Client: The target is the ribonuclease VapC from Pseudomonadota, with this sequence: MSSILVDTGPLVALADKRDNAHLDCKIFLEAYRGRLVTTWAVLTEFSHLAPSIAATLPLYRWIDKGGLELLPLGRDELVRAIDWIEKYADRPLDLADASLVVAAMATGIHTVWTLDRNDFETYRLPGRKRFHLAAMDR

The starting design is this nanobody: EVQLVESGGGLVQPGRSLTLSCAASGSISILGDEGWYRQAPGKQRELVAAIWLFGTDYADSVKGRFTISRDNAKNSIYLQMNSLRPEDTALYYCARSKNASEELDYWGQGTQVTVSS

Computed backbone of the complex, before any changes:
């Protein structure tokens, strides 16, 4: 069974029927059979982009039902990522992106589901590893 | 095959409430969309409310007055219509998608709502 990291973009798209990627993300999710993993930083960004906190509740209930795993990253994981964050500090990097790098380091999961393909293709992980984008054309 | 049956329509006075029900037979994708549409005489069918796993959406004309909900155990969706106005008079249809990749593929026969003094 495969595992992928989930970025903010797909979550926002799933929650908003009018999002340009809404249908594509639903199609991907319907076909996907592995583990979906995300971070608190991604959820925080998702909640900031939502029209209200109440609008975020369906996603959180889906996490409770096991549809999306929330990874318990802490201080030790962040400290391991400091050199990586410094390397990319002059790009439009946010903490949600950094949290997925930390998640990749902690779990070995290097496949990411994102709508911002260009950014994640340029990131490099320790040991000259790189992200692979989940099979979605956007 | 999916069949959809609406119920709960009727004649009501302005300001009153109705609850519409739509029972479905057959399996649907958990990621499929469901919704209520309405059509007044001489007008095009329009979205009233939609519901999916991660949210709901409403036409601007009904926001704050209408609420869509789903009961998975009964394989049914509902439309709670409060503060009804004469302009809500229409034939109301429920609809659902076949799967996540399609718009609404299955339609009921409709239930009439008439809001009049």
């Amino acid at each position: 069974m495969s595992s992928i990291l989930v970025d903010t973009g797909p979550l926002v798209a799933l929650a908003d029927k009018r999002d340009n990627a809404h249908l594509d993300c639903k199609i991907f999710l319907e076909a996907y059979r592995g583990r979906l993993v995300t971070t608190w930083a991604v959820l925080t960004e998702f909640s900031h982009l939502a029209p209200s906190i109440a609008a975020t509740l369906p996603l959180y209930r889906w996490i409770d039902k096991g549809g999306l795993e929330l990874l318990p990253l802490g201080r030790d994981e962040l400290v391991r990522a400091i050199d990586w964050i410094e390397k990319y500090a002059d790009r439009p990097l946010d903490l949600a992106d950094a949290s997925l790098v930390v998640a990749a380091m902690a779990t070995g999961i290097h496949t990411v589901w994102t709508l911002d393909r260009n950014d994640f293709e340029t990131y490099r992980l320790p040991g000259r590893k790189r992200f692979h984008l989940a099979a979605m054309d956007r | 095959e999916v069949q959809l049956v609406e119920s709960g329509g009727g004649l009501v006075q302005p300001g009153r409430s109705l609850t519409l029900s739509c029972a479905a037979s057959g399996s649907i994708s958990i990621l499929g969309d469901e919704g209520w549409y309405r059509q007044a005489p001489g007008k095009q069918r329009e979205l009233v409310a939609a519901i999916w796993l991660f949210g709901t959406d409403y036409a601007d004309s009904v926001k704050g007055r209408f609420t869509i909900s789903r009961d998975n155990a009964k394989n049914s969706i509902y439309l709670q219509m409060n503060s009804l106005r004469p302009e809500d008079t229409a034939l109301y249809y429920c609809a659902r998608s076949k799967n996540a990749s399609e718009e609404l593929d299955y339609w009921g026969q409709g239930t009439q709502v008439t809001v009049s003094s």

How does it sit on the target?

Consultant: The structures and binding outcomes here all come from prediction rather than measurement. Numbering runs sequentially along each chain, not by an antibody scheme.

In the binder's first binding loop, CDR1, Ser29 hydrogen-bonds to target Glu30, Leu31 rests against target Leu29 and Glu30, and Asp33 forms salt bridges with target Lys17 and Lys26. In CDR2, Trp52 lies across target Ala15, Asp16, Lys17 and His22, Phe54 meets a hydrophobic patch, and Asp57 pairs with target Arg18. In CDR3, Ala100 sits against a target helix.

Client: Is the N99G mutation a gain or a loss for binding, in your view?

Consultant: A predicted loss against the start. Binder Asn99, in CDR3, only grazes target Glu30, yet with glycine the nanobody has no reliable placement. So faint a contact does not explain the result.

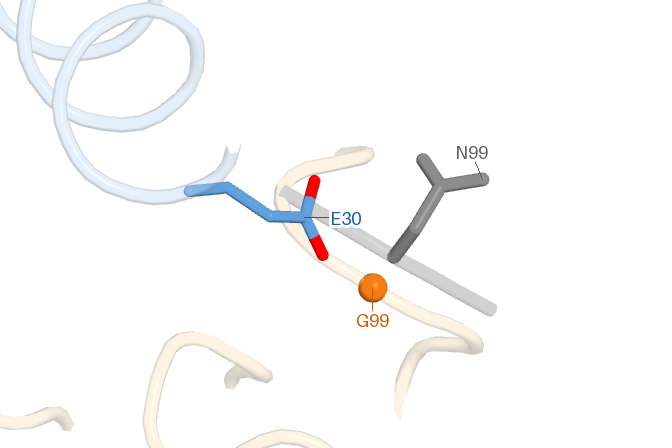
N99G beside target Glu30, with the old side chain in gray, the new one in orange and target residues in blue. In every panel, a dashed line is a polar contact in that particular model; the discussion ignores those that don't recur across predictions.

Client: How would you categorise A100D: affinity-enhancing, reducing or neutral?

Consultant: Strongly affinity-reducing, as modelled. Binder Ala100 nestles against target Lys26, Ile27 and Glu30, with a backbone hydrogen bond to Glu30. The aspartate design has no dependable pose, plausibly because it crowds this spot and brings negative charge up to a glutamate.

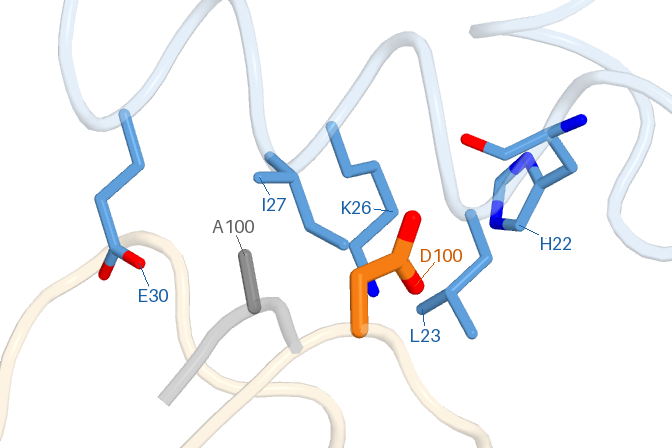
A100D laid onto the earlier design's pose, near target Lys26, Ile27 and Glu30.

Client: Is binding diminished or enhanced with D57Y?

Consultant: Greatly diminished, by prediction. Binder Asp57 offers a negative charge to target Arg18. Neutral tyrosine cannot make that salt bridge, which may be why the complex becomes uncertain.

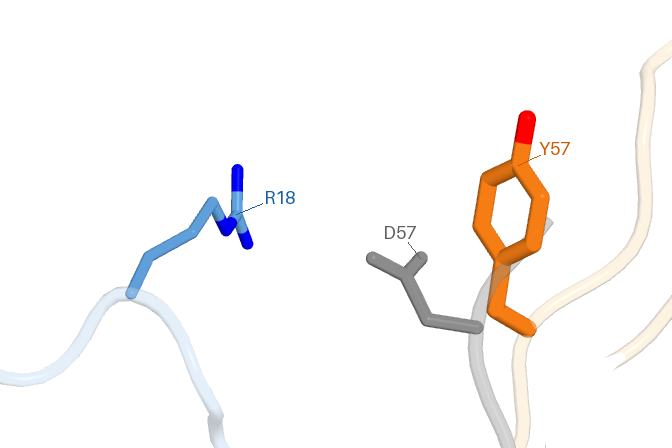
D57Y beside target Arg18.

Client: Would S101L help or hurt the interaction?

Consultant: It is expected to hurt badly. Binder Ser101, in CDR3, just brushes target Leu23. Leucine might seem a natural partner, but no convincing complex emerges. The loop may lack room for it, though the contacts do not settle that.

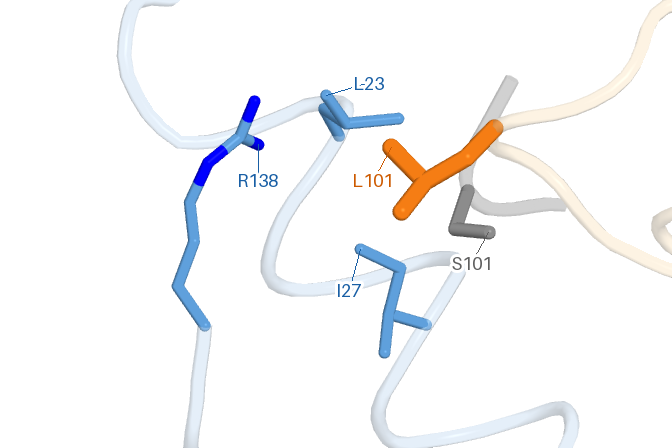
S101L with target Leu23, Ile27 and Arg138.

Client: Is D33Y a gain or a loss?

Consultant: A large computed loss. Binder Asp33 pairs with the positive charges of target Lys17 and Lys26. Tyrosine trades that charge for a bulky ring, a likely reason the design has no clear placement.

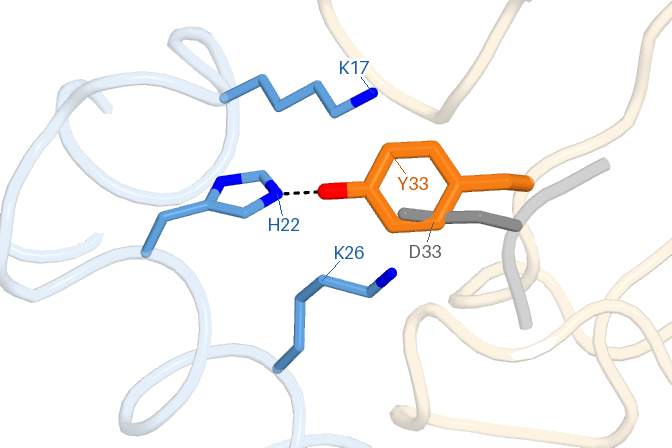
D33Y with target Lys17, His22 and Lys26.

Client: Categorise L31F for me: affinity-enhancing, reducing or neutral?

Consultant: Affinity-enhancing in the prediction, so this becomes the best design so far. Binder Phe31 lies against target Leu29 and Glu30 as leucine does, but gives up the backbone hydrogen bond to target Lys26. Binder Ala100 picks up a backbone hydrogen bond to that lysine, and binder Leu53 now meets target Trp62. The broader ring may cover the helix better and adjust how the other loops sit.

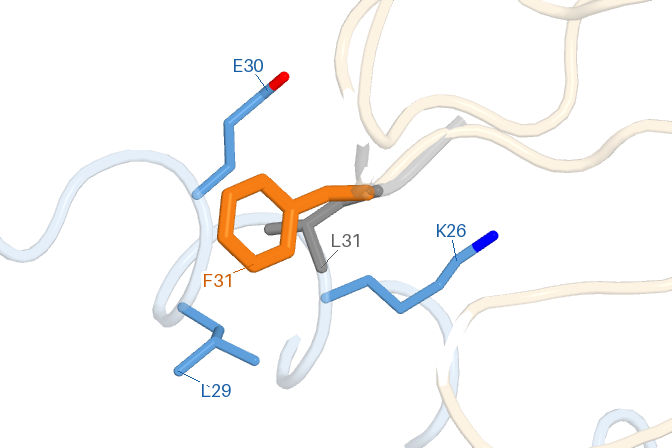
L31F with target Lys26, Leu29 and Glu30.

Client: From there, is binding diminished or enhanced by F31L together with G55A?

Consultant: Sharply diminished, as modelled, so Phe31 stays. The pair removes the ring from target Leu29 and Glu30 and adds a methyl at binder Gly55, a CDR2 residue that skims target Pro58. No trustworthy pose remains. The reversal probably costs something, but the starting design docks with Leu31, so alanine may contribute too.

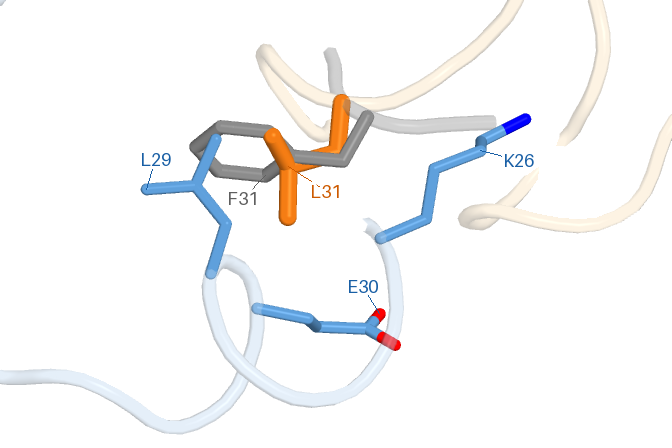
F31L with target Lys26, Leu29 and Glu30.

Client: Would A100R help or hurt?

Consultant: Hurt, and heavily, the prediction says. Binder Ala100 now has backbone hydrogen bonds to target Lys26 and Glu30 and also touches Ile27. Arginine could in principle pair with that glutamate, yet the design finds no settled position. Its length probably outweighs any attraction.

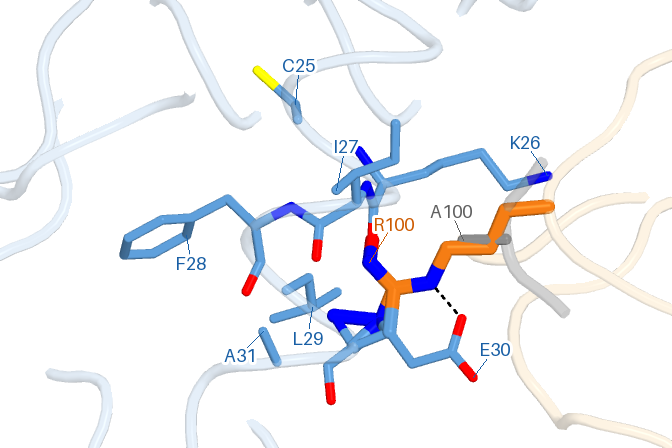
A100R along the target stretch from Cys25 to Ala31.

Client: Do you see G55F as a gain or a loss?

Consultant: Seemingly neither; it is a predicted wash, and Gly55 is kept. Where glycine hardly reaches target Pro58, binder Phe55 presses on target Leu14, Ala15 and Pro58. However, binder Phe54 leaves target Leu14, Ala15 and Leu29 for Pro58 and Lys65. The rings appear to compete for one patch, so the new contacts bring no net benefit.

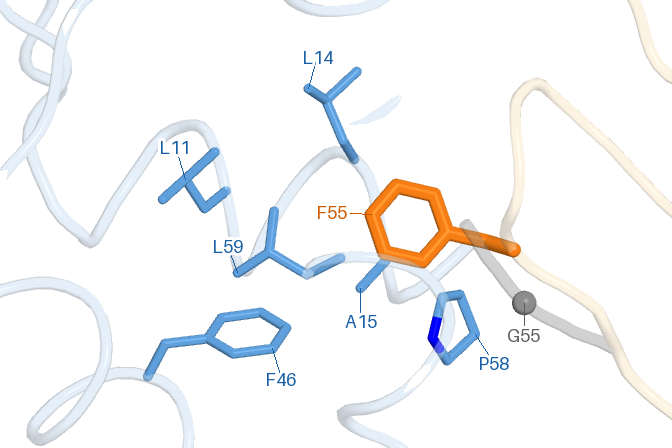
G55F with target residues including Leu14, Ala15 and Pro58.

Client: Is N99S affinity-enhancing, reducing or neutral?

Consultant: Affinity-neutral, as computed, and it is not carried forward. Serine, like asparagine, makes only glancing contact with target Glu30. Binder Asp33 adds a hydrogen bond to target His22 and binder Ala50 meets target Lys17, without a clear overall effect.

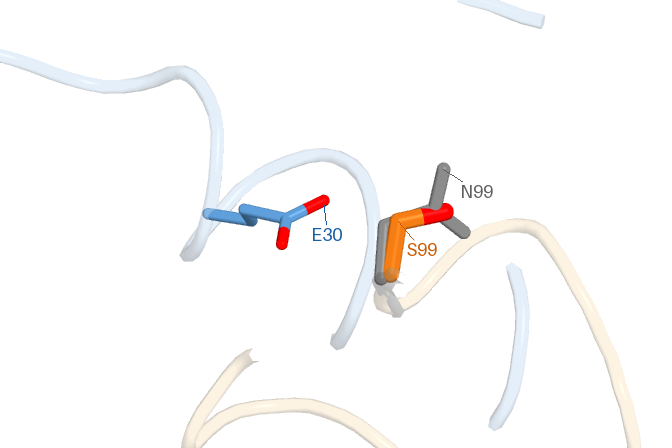
N99S beside target Glu30.

Client: Does F54V diminish binding or enhance it?

Consultant: It diminishes predicted binding severely. Binder Phe54 spans the hydrophobic patch of target Leu14, Ala15, Leu29, Leu59 and Trp62, and with valine there is no credible complex. Valine is also hydrophobic, but presumably too short to bridge those residues.

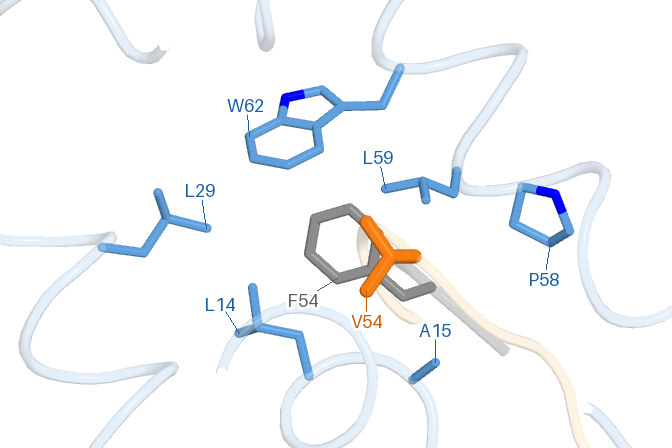
F54V with target Leu14, Ala15, Leu29, Pro58, Leu59 and Trp62.

Client: Would S29Y help or hurt?

Consultant: It is predicted to hurt a great deal. Binder Ser29 hydrogen-bonds to target Glu30, whereas the tyrosine design cannot be placed with confidence. Tyrosine carries its hydroxyl much farther from the backbone, probably too far to keep that bond.

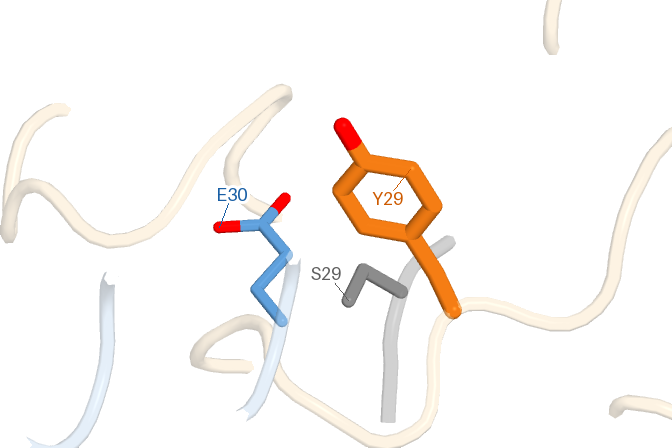
S29Y beside target Glu30.

Client: And A100E, gain or loss?

Consultant: A large modelled loss. Alanine's close fit against target Lys26, Ile27 and Glu30 gives way to an unresolved pose. Repulsion from Glu30 may contribute, but positively charged arginine fares badly here too, which points to size.

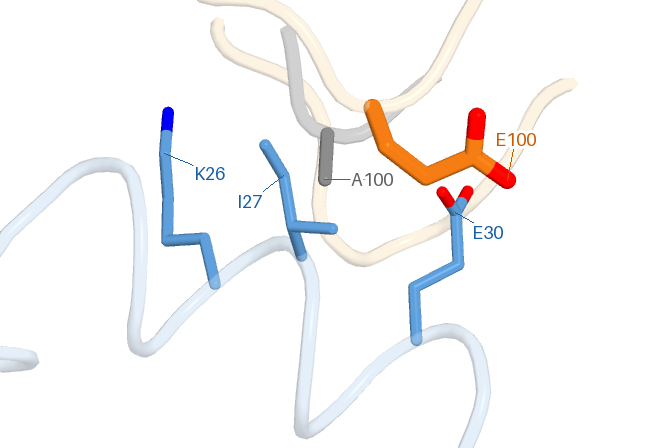
A100E laid onto the earlier design's pose, with target Lys26, Ile27 and Glu30.

Client: Which category fits D33Q: enhancing, reducing or neutral?

Consultant: Markedly affinity-reducing, by prediction. Glutamine can form hydrogen bonds, but cannot replace aspartate's salt bridges to target Lys17 and Lys26, and the docking becomes unreliable. Polarity without charge seems insufficient here.

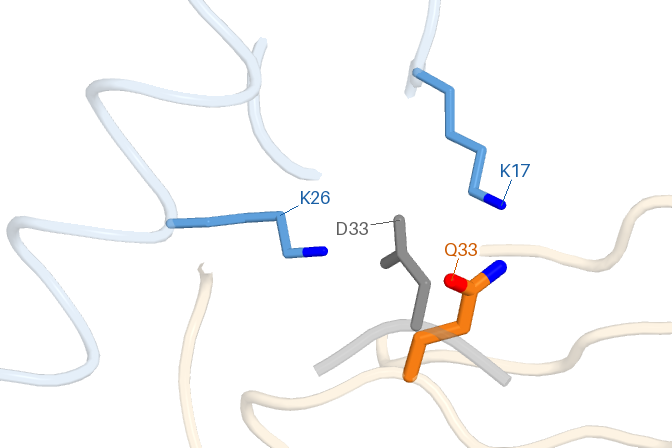
D33Q with target Lys17 and Lys26.

Client: Is binding diminished or enhanced in the A100L design?

Consultant: Much diminished, as computed. Alanine tucks against target Lys26, Ile27 and Glu30, while leucine yields no well-defined complex. Since leucine is uncharged, this strengthens the inference that space is the constraint.

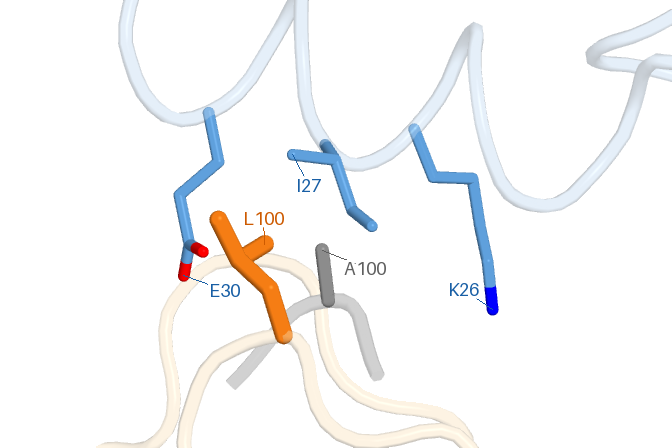
A100L laid onto the earlier design's pose, with target Lys26, Ile27 and Glu30.

Client: Would N99G together with E102D help or hurt?

Consultant: Help, according to the prediction, and both join Phe31 in the best design so far. Binder position 99 still only grazes target Glu30. Further along CDR3, Glu102 scarcely reaches target His22 and Leu23, whereas the shorter Asp102 settles against Leu23.

Binder Ala50 gains contact with target Lys17, and binder Tyr58 a backbone hydrogen bond to target Arg18. Against that, binder Lys63 brings a like charge near Arg18, and binder Ala100 loses its hydrogen bond to target Lys26. N99G alone fares worse in the starting design, so crediting Asp102 is tempting, but no design isolates it and the mutations may act together.

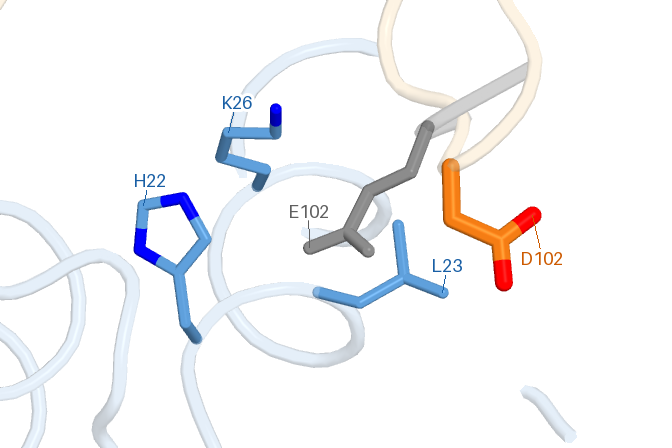
E102D with target His22, Leu23 and Lys26.

Client: Is L104M a gain or a loss, in your view?

Consultant: A predicted gain, making this the best design so far. Neither leucine nor methionine at this CDR3 position keeps any lasting contact with the target. Elsewhere, binder Asp57 comes to rest against target Lys17, while binder Leu53 leaves target Trp62. Methionine may influence the loop's shape, but the contacts give no clear explanation.

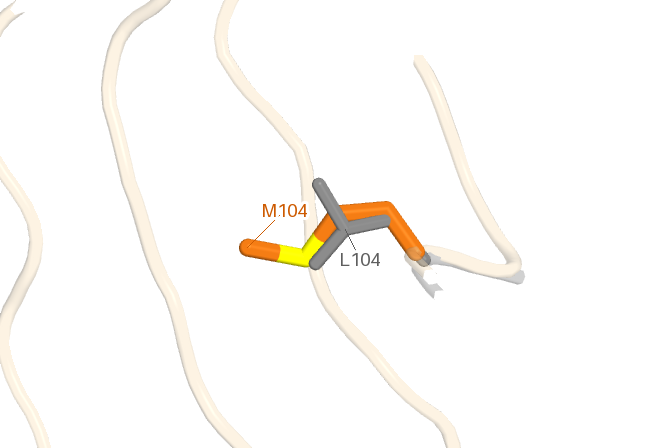
L104M, with no target residue close enough to be drawn.

Client: How would you categorise D33W?

Consultant: Strongly affinity-reducing, as modelled. Tryptophan puts a large neutral ring where binder Asp33 pairs with target Lys17 and Lys26, and no secure pose results. As with tyrosine and glutamine, the missing charge is the likely cause.

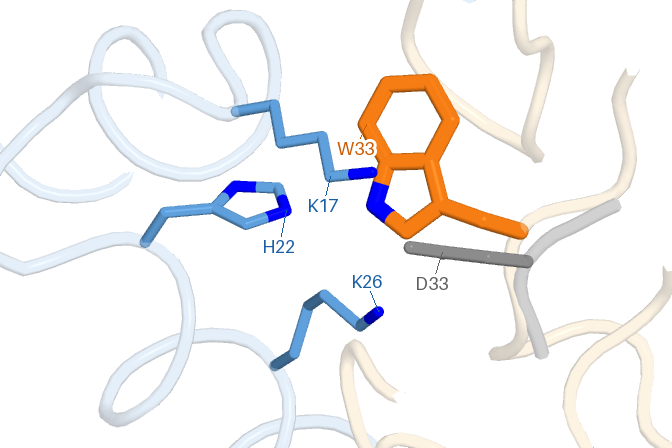
D33W with target Lys17, His22 and Lys26.

Client: Which design is best overall?

Consultant: The one carrying L31F, N99G, E102D and L104M. It is predicted to be far better than the start, with a confidently modelled interface. Its sequence is: EVQLVESGGGLVQPGRSLTLSCAASGSISIFGDEGWYRQAPGKQRELVAAIWLFGTDYADSVKGRFTISRDNAKNSIYLQMNSLRPEDTALYYCARSKGASDEMDYWGQGTQVTVSS

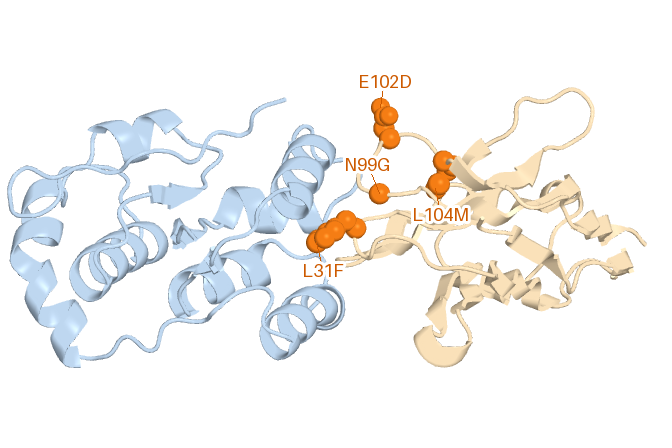
The whole final complex, with the target in pale blue, the binder in pale orange and side chains that differ from the start as orange spheres.

Client: So what does this target want from a binder?

Consultant: The predictions favor acidic side chains facing its basic ones: binder Asp33 for target Lys17 and Lys26, and binder Asp57 for target Arg18, joined in the final design by framework Asp60. They also favor aromatic rings, with binder Phe54 on the hydrophobic patch and Phe31 against target Leu29 and Glu30. Binder Trp52 makes broad contact, including a hydrogen bond to the backbone of target Leu14, though no mutation tests it.

Along the target helix from Leu23 to Glu30, small residues are preferred at binder Ser29, Ala100 and Ser101. Gly99 with Asp102 is favored as a pair, and Met104 seems to help indirectly. The predictions argue against neutralising binder Asp33 or Asp57, shrinking Phe54, adding bulk at Ser29 or Ser101, or enlarging Ala100, whatever the replacement's charge.